Mutating a minibinder against a HAD family phosphatase

A phenylalanine set in a loop among acidic residues was the most distinctive feature of this site on the target, a HAD family phosphatase from a Lentisphaerota bacterium. The binder was a helical miniprotein of 86 residues. Every structure and change in binding described here was computed, not measured.

Target sequence: MMSKNDGQTDRDPFQGCIIEMDSVVLNGIQRIYTIIKTELSKLGVAIDEGHFARYCLGVHLETGLNRLLVSFGRRSTPELAQTIRAAYLDQLGAAPLDADHPVVALVKGLSEHNVRVALLTRLAVETAEACFAPLLAFKHVSTLCESQAAYAGAFPWDVWRRAALTLNMTDRLCVAVVAGAASCKSAMAASMPVVAIPNELTDFQDFTGAIACFDSLEKPVLPAILQALRIQA

Starting binder: GRKAAIRSAKRTAMDALELKDADPDPDMRRHYEAIASVAEYLTVYLRDPGDPRLQDKKADARRAVEAHLATDPDDPAVRTAREILS

Predicted structure:
């Protein structure tokens, strides 16, 4: 349910920001890589970042695991993917977000500028609300829980489109914050300007079309988002 | 800088593997595998020359380079890669 902000009418377009929490904030890409590496080592398959990047990064998990294991002369199973997904979600939601996390200042600033903020995540609603409690205290901040089966480190185009529709936004007035090229491309395909915050596992990827790239949330991300939303700082 | 060189090596490896996946010609597939394997070796080396996997990565790259040169001994790009691995 939308709340009123700062005298805007129900008919005024609200500017939006959708933050891919799992990859940008919760270290999700490193987590799923480490979990895949650990589970495959139990099968006698040793992988590194290169195998992950080639077969799994930004790809539907079962598809990526199958291609990876076939390259080692093995076969994946649905049970392996289920085990990895369960371990991933357990790690992702294991602890509440630190109140000092740099994303807190970012979301506070967006809230102060009357931007609707969606915290996009694969966590179940109850877990997301517990984990993101420091952020949900700000005005115009909500969770978007997309718990379906999964792209490693990404969300597909239809998720980004549904996120924008849920926020009741025009696509031109909604910035996506992502960490990997797959989500960057998917969000752009949903007509969203993209701010990318690559990490060590995604920094090699092609972010052409993103309006800005930062190597961390400690950088001046807020001004870049406000500029893309055409909001005076 | 060192971080930019590492990113470039990672990208070279991925680009070569994409070309390999798209090309049915066995000679071109060996060529791209050689490029990718050398780039993967360089990624590990530039990050940490003391990495315990470095010897295995170097051996993998040498095998890929020699497999290509066995069928295309005069390919100058792959010969340059052999020199890097020496």

Helix 1 of the binder laid R7, K10 and R11 against the target loop carrying E200, D203, F204 and D206. Binder M14 touched target A53, R54 and F204, while binder L17, K20 and D21 gathered around R54. From helices 2 and 3, binder R47, R53 and K57 met the target's acidic pair, D48 and E49. This was the first working design.

With R to K at position 47 and A to K at position 67, predicted binding was on par with the working design, and neither mutation was kept. Binder R47 had formed a salt bridge with target E49, whereas the lysine only grazed E49 and E200. Binder position 67 made no lasting contact in either form.

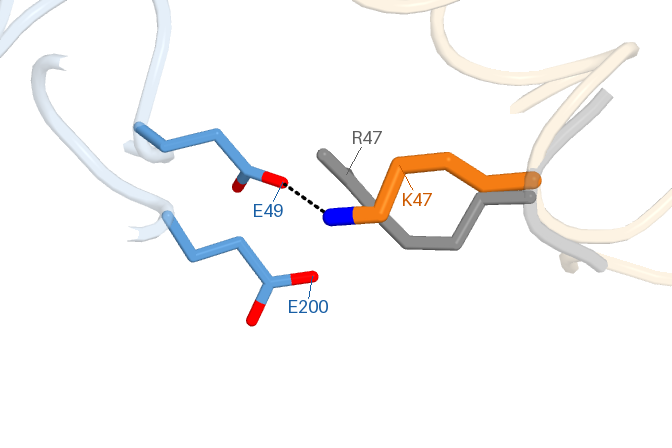
R to K at position 47 near target E49 and E200, with the old side chain gray, the new one orange and target residues blue. Dashes in these pictures mark polar contacts in a single prediction; a bond that most other predictions lack is treated as absent in the text.

K to Y at position 10, together with R to H at position 47, greatly weakened modelled binding. Binder K10 had paired with target D203, hydrogen-bonded to the E200 backbone and leaned on F204. The variant could not be placed reliably, perhaps because two positive charges facing acids were gone.

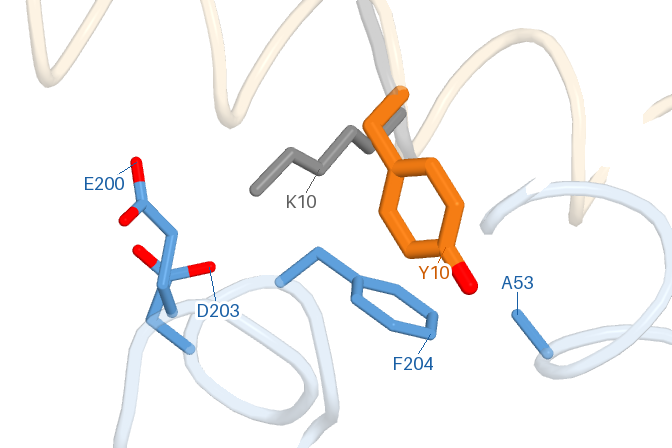
K to Y at position 10, overlaid on the earlier pose, with target A53, E200, D203 and F204.

Introducing R to E at position 47 and E to A at position 83 sharply decreased predicted affinity and left the pose uncertain. Binder E83 had no regular target partner, so I suspect the acid placed opposite target E49, although the two mutations were not separated.

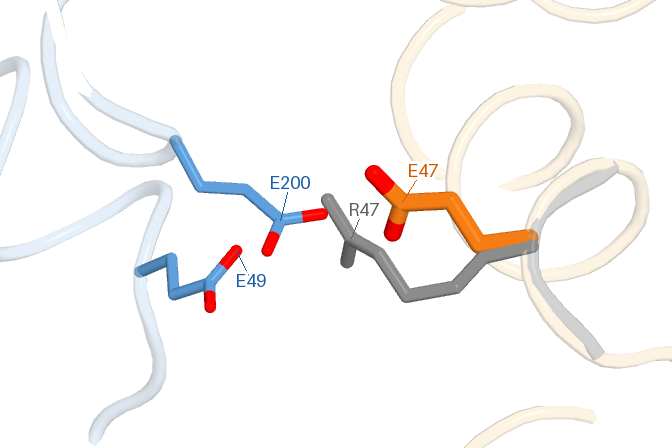
R to E at position 47, overlaid on the earlier pose, with target E49 and E200.

R to A at position 7 with D to G at position 21 seemed to hurt computed binding badly. Binder R7 had rested on target D203, and binder D21 had bridged target R54 and R67. No dependable pose emerged. Either loss could have mattered, as could glycine's tendency to loosen a helix.

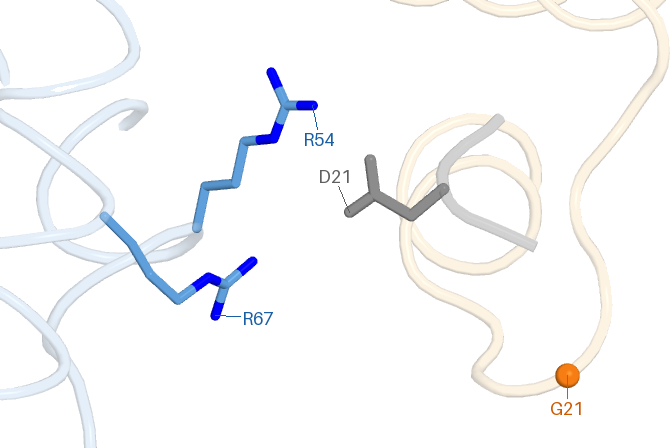
D to G at position 21, overlaid on the earlier pose, with target R54 and R67.

After R to K at position 7 and K to I at position 10, predicted binding was far worse than the working design's, with no clear placement. Position 7 kept its charge, but isoleucine could not reproduce the polar bonds of binder K10 to target E200 and D203, a plausible cost.

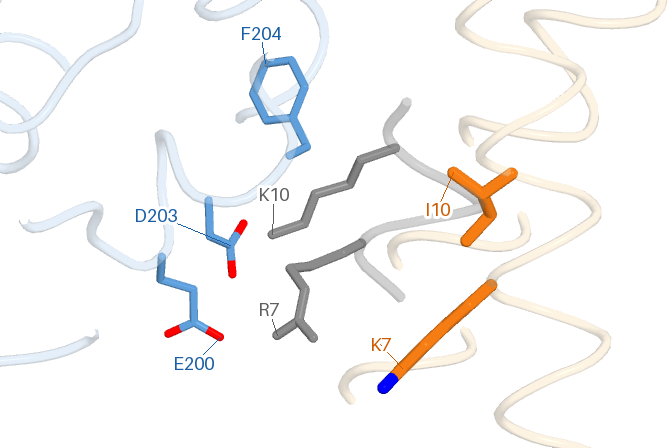
K to I at position 10 and R to K at position 7, overlaid on the earlier pose, with target E200, D203 and F204.

On helix 3, R to Y at position 53 and K to A at position 57 weakened modelled binding severely. Both original side chains had formed salt bridges with target D48. Leaving that acid unpaired may explain why no convincing complex was found.

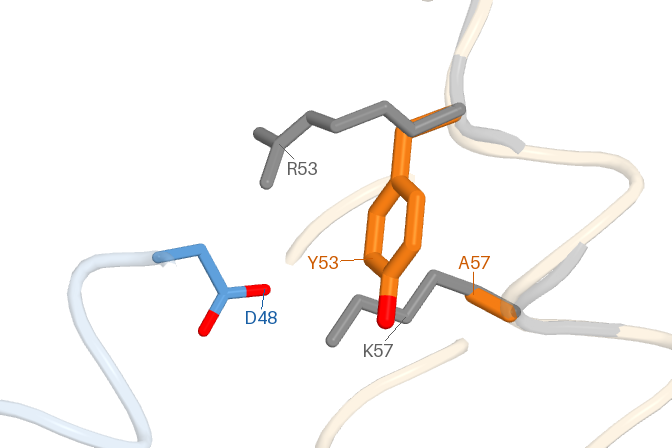
R to Y at position 53 and K to A at position 57, overlaid on the earlier pose, with target D48.

Introducing D to S at position 21 alone decreased predicted affinity, and the pose became unreliable. Serine is polar but neutral, which suggests that the aspartate's charge mattered opposite target R54 and R67.

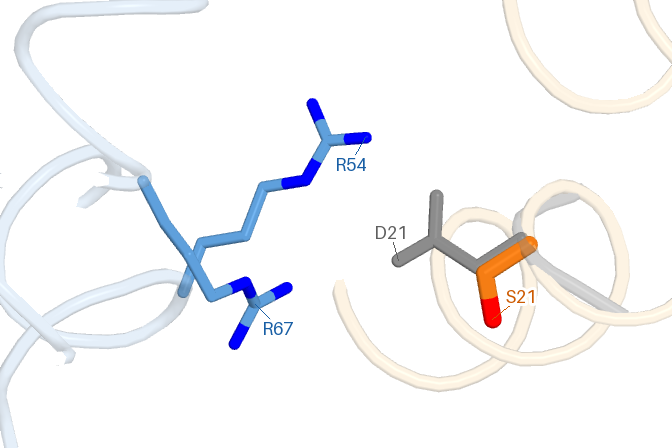
D to S at position 21, overlaid on the earlier pose, with target R54 and R67.

M to Y at position 14 with D to L at position 21 looked very damaging to computed binding, and gave no trustworthy pose. Leucine could not pair with the target arginines, and a rigid tyrosine may have fitted poorly where the flexible methionine had lain against target A53, R54 and F204.

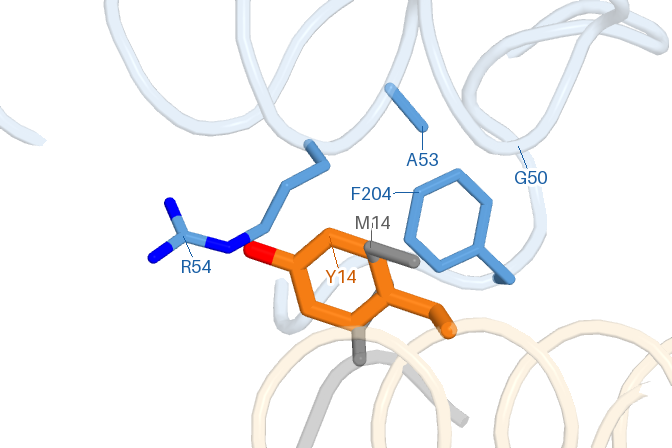
M to Y at position 14, with target G50, A53, R54 and F204.

Predicted binding after R to Y at position 7 and M to Q at position 14 fell far below the working design's. The placement was unresolved, but losing a positive charge beside target D203 and putting a polar amide against F204 could both have contributed.

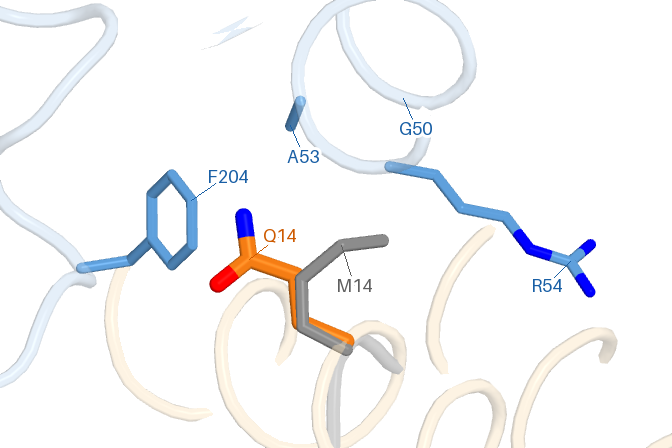
M to Q at position 14, overlaid on the earlier pose, with target G50, A53, R54 and F204.

In the still unchanged starting binder, L to F at position 17 strengthened modelled binding. Both side chains lay against target R54, but an aromatic ring offers arginine a broader face and possibly a cation–π interaction. This became the working design.

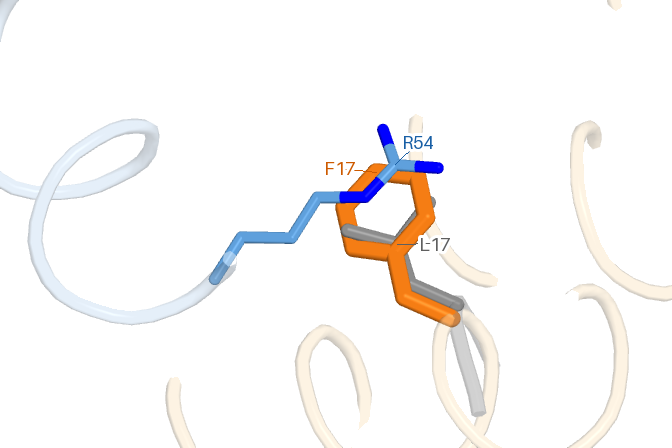
L to F at position 17, with target R54.

Introducing R to L at position 7 and R to F at position 11 greatly decreased predicted affinity, with no settled pose. In the working design both arginines touched target F204, while the first also met D203 and the second formed a salt bridge with D206. Hydrophobic replacements presumably served those acids poorly.

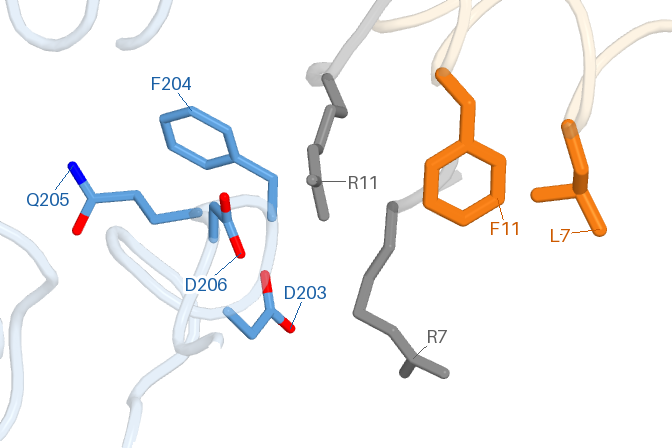
R to F at position 11 and R to L at position 7, overlaid on the earlier pose, with target D203, F204, Q205 and D206.

R to Q at position 29 seemed neutral for computed binding and was not kept. Neither side chain at this helix 2 position held a contact with the target.

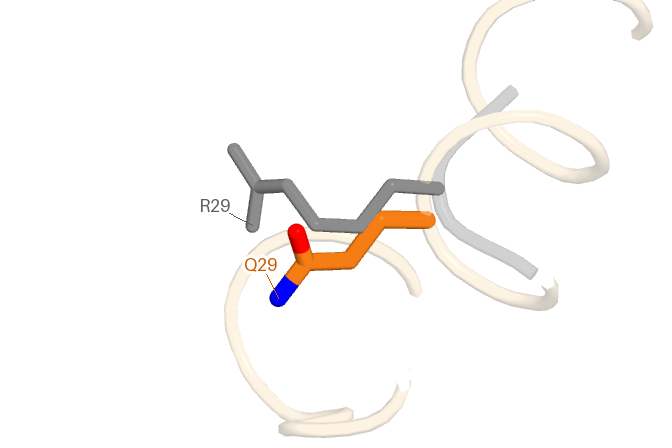
R to Q at position 29, with no target residue near enough to draw.

With K to Q at position 20 and D to S at position 72, predicted binding was better than the working design's. Binder K20 had held a positive charge close to target R54, and glutamine replaced that likely repulsion with a hydrogen bond. This seems the likelier cause, since loop position 72 engaged no target residue consistently, but it was not tested alone. Both mutations were carried forward.

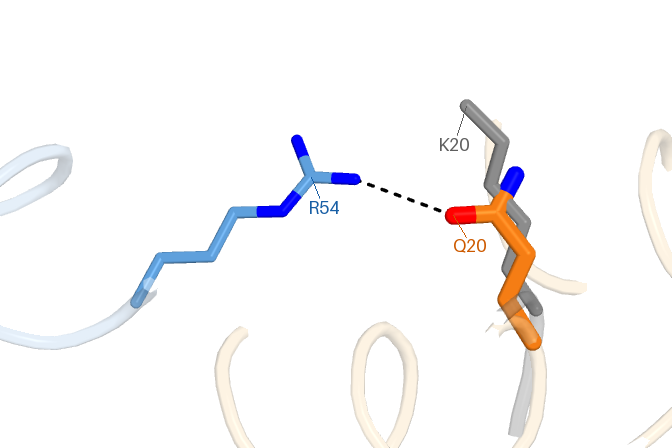
K to Q at position 20, with target R54.

R to N at position 7, with L to V at position 85, strengthened modelled binding. The arginine had rested on target D203, whereas asparagine hydrogen-bonded to it and lay against both D203 and F204. Binder K3 also gained a salt bridge to D203, perhaps because the shorter neighbour left room. Position 85 on helix 4 made no persistent contact, though an indirect contribution remained possible. Both mutations joined the working design.

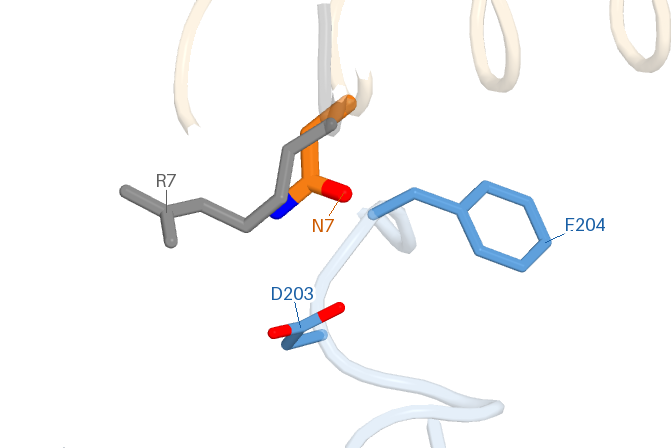
R to N at position 7, with target D203 and F204.

Introducing A to E at position 4 and D to E at position 27 left predicted affinity essentially unchanged. These positions, on helices 1 and 2, had no stable target partner before or after, and the mutations were dropped.

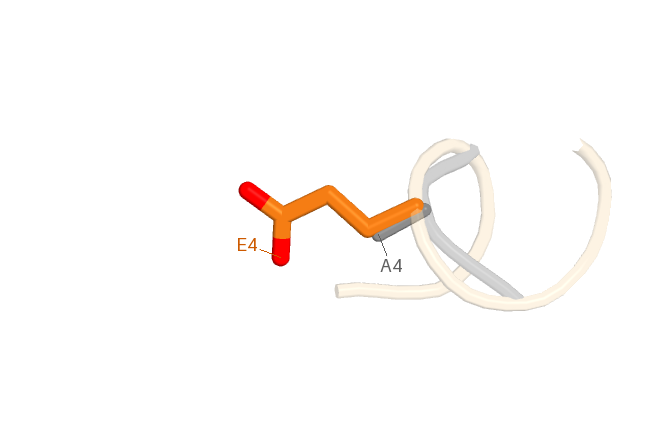
A to E at position 4, with no target residue near enough to draw.

E to D at position 33 appeared to make little difference to computed binding and was not retained. On helix 2, binder E33 had only brushed target R54, so the shorter aspartate probably gave up little in losing that contact.

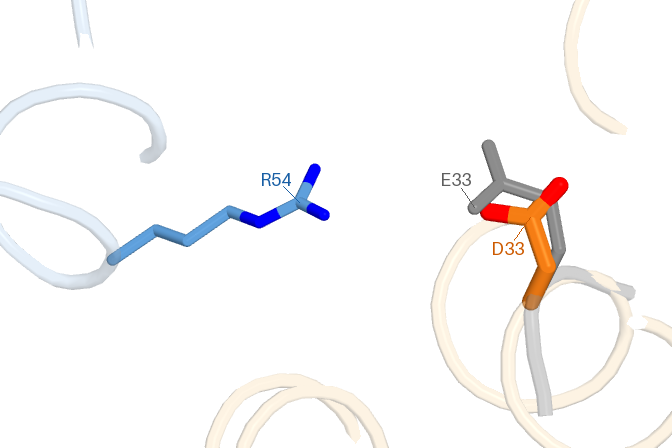
E to D at position 33, with target R54.

The best design overall therefore carried N7, F17, Q20, S72 and V85. It was predicted to bind far better than the start, with a confidently modelled interface.

Final binder: GRKAAINSAKRTAMDAFELQDADPDPDMRRHYEAIASVAEYLTVYLRDPGDPRLQDKKADARRAVEAHLATSPDDPAVRTAREIVS

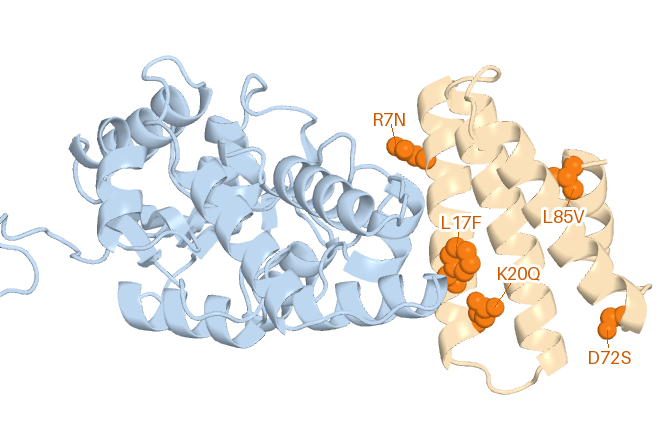
The final complex, with the target pale blue, the binder pale orange and side chains that differ from the start as orange spheres.

At the target's F204 loop, the predictions favored side chains that could touch the ring while suiting the surrounding acids. Binder N7, K10 and R11 all contacted F204, with N7 hydrogen-bonded to target D203, R11 paired with target D206, and nearby binder K3 bridging target E200 and D203. A flexible, hydrophobic M14 linked this patch to target A53 and R54. Around R54, the favored binder residues were an aromatic at 17, a neutral hydrogen-bonding group at 20 and an acid at 21, which ended up paired with target R67. Target D48 and E49 were best served by positive charges at binder positions 47, 53 and 57, with lysine tolerated at 47.

The predictions argued against removing the charge at binder position 21. Less certainly, because the mutations came in pairs, they also disfavored hydrophobic replacements at 7, 10 and 11, tyrosine or glutamine at 14, a positive charge at 20, an acid at 47, and stripping the basic side chains from 53 and 57.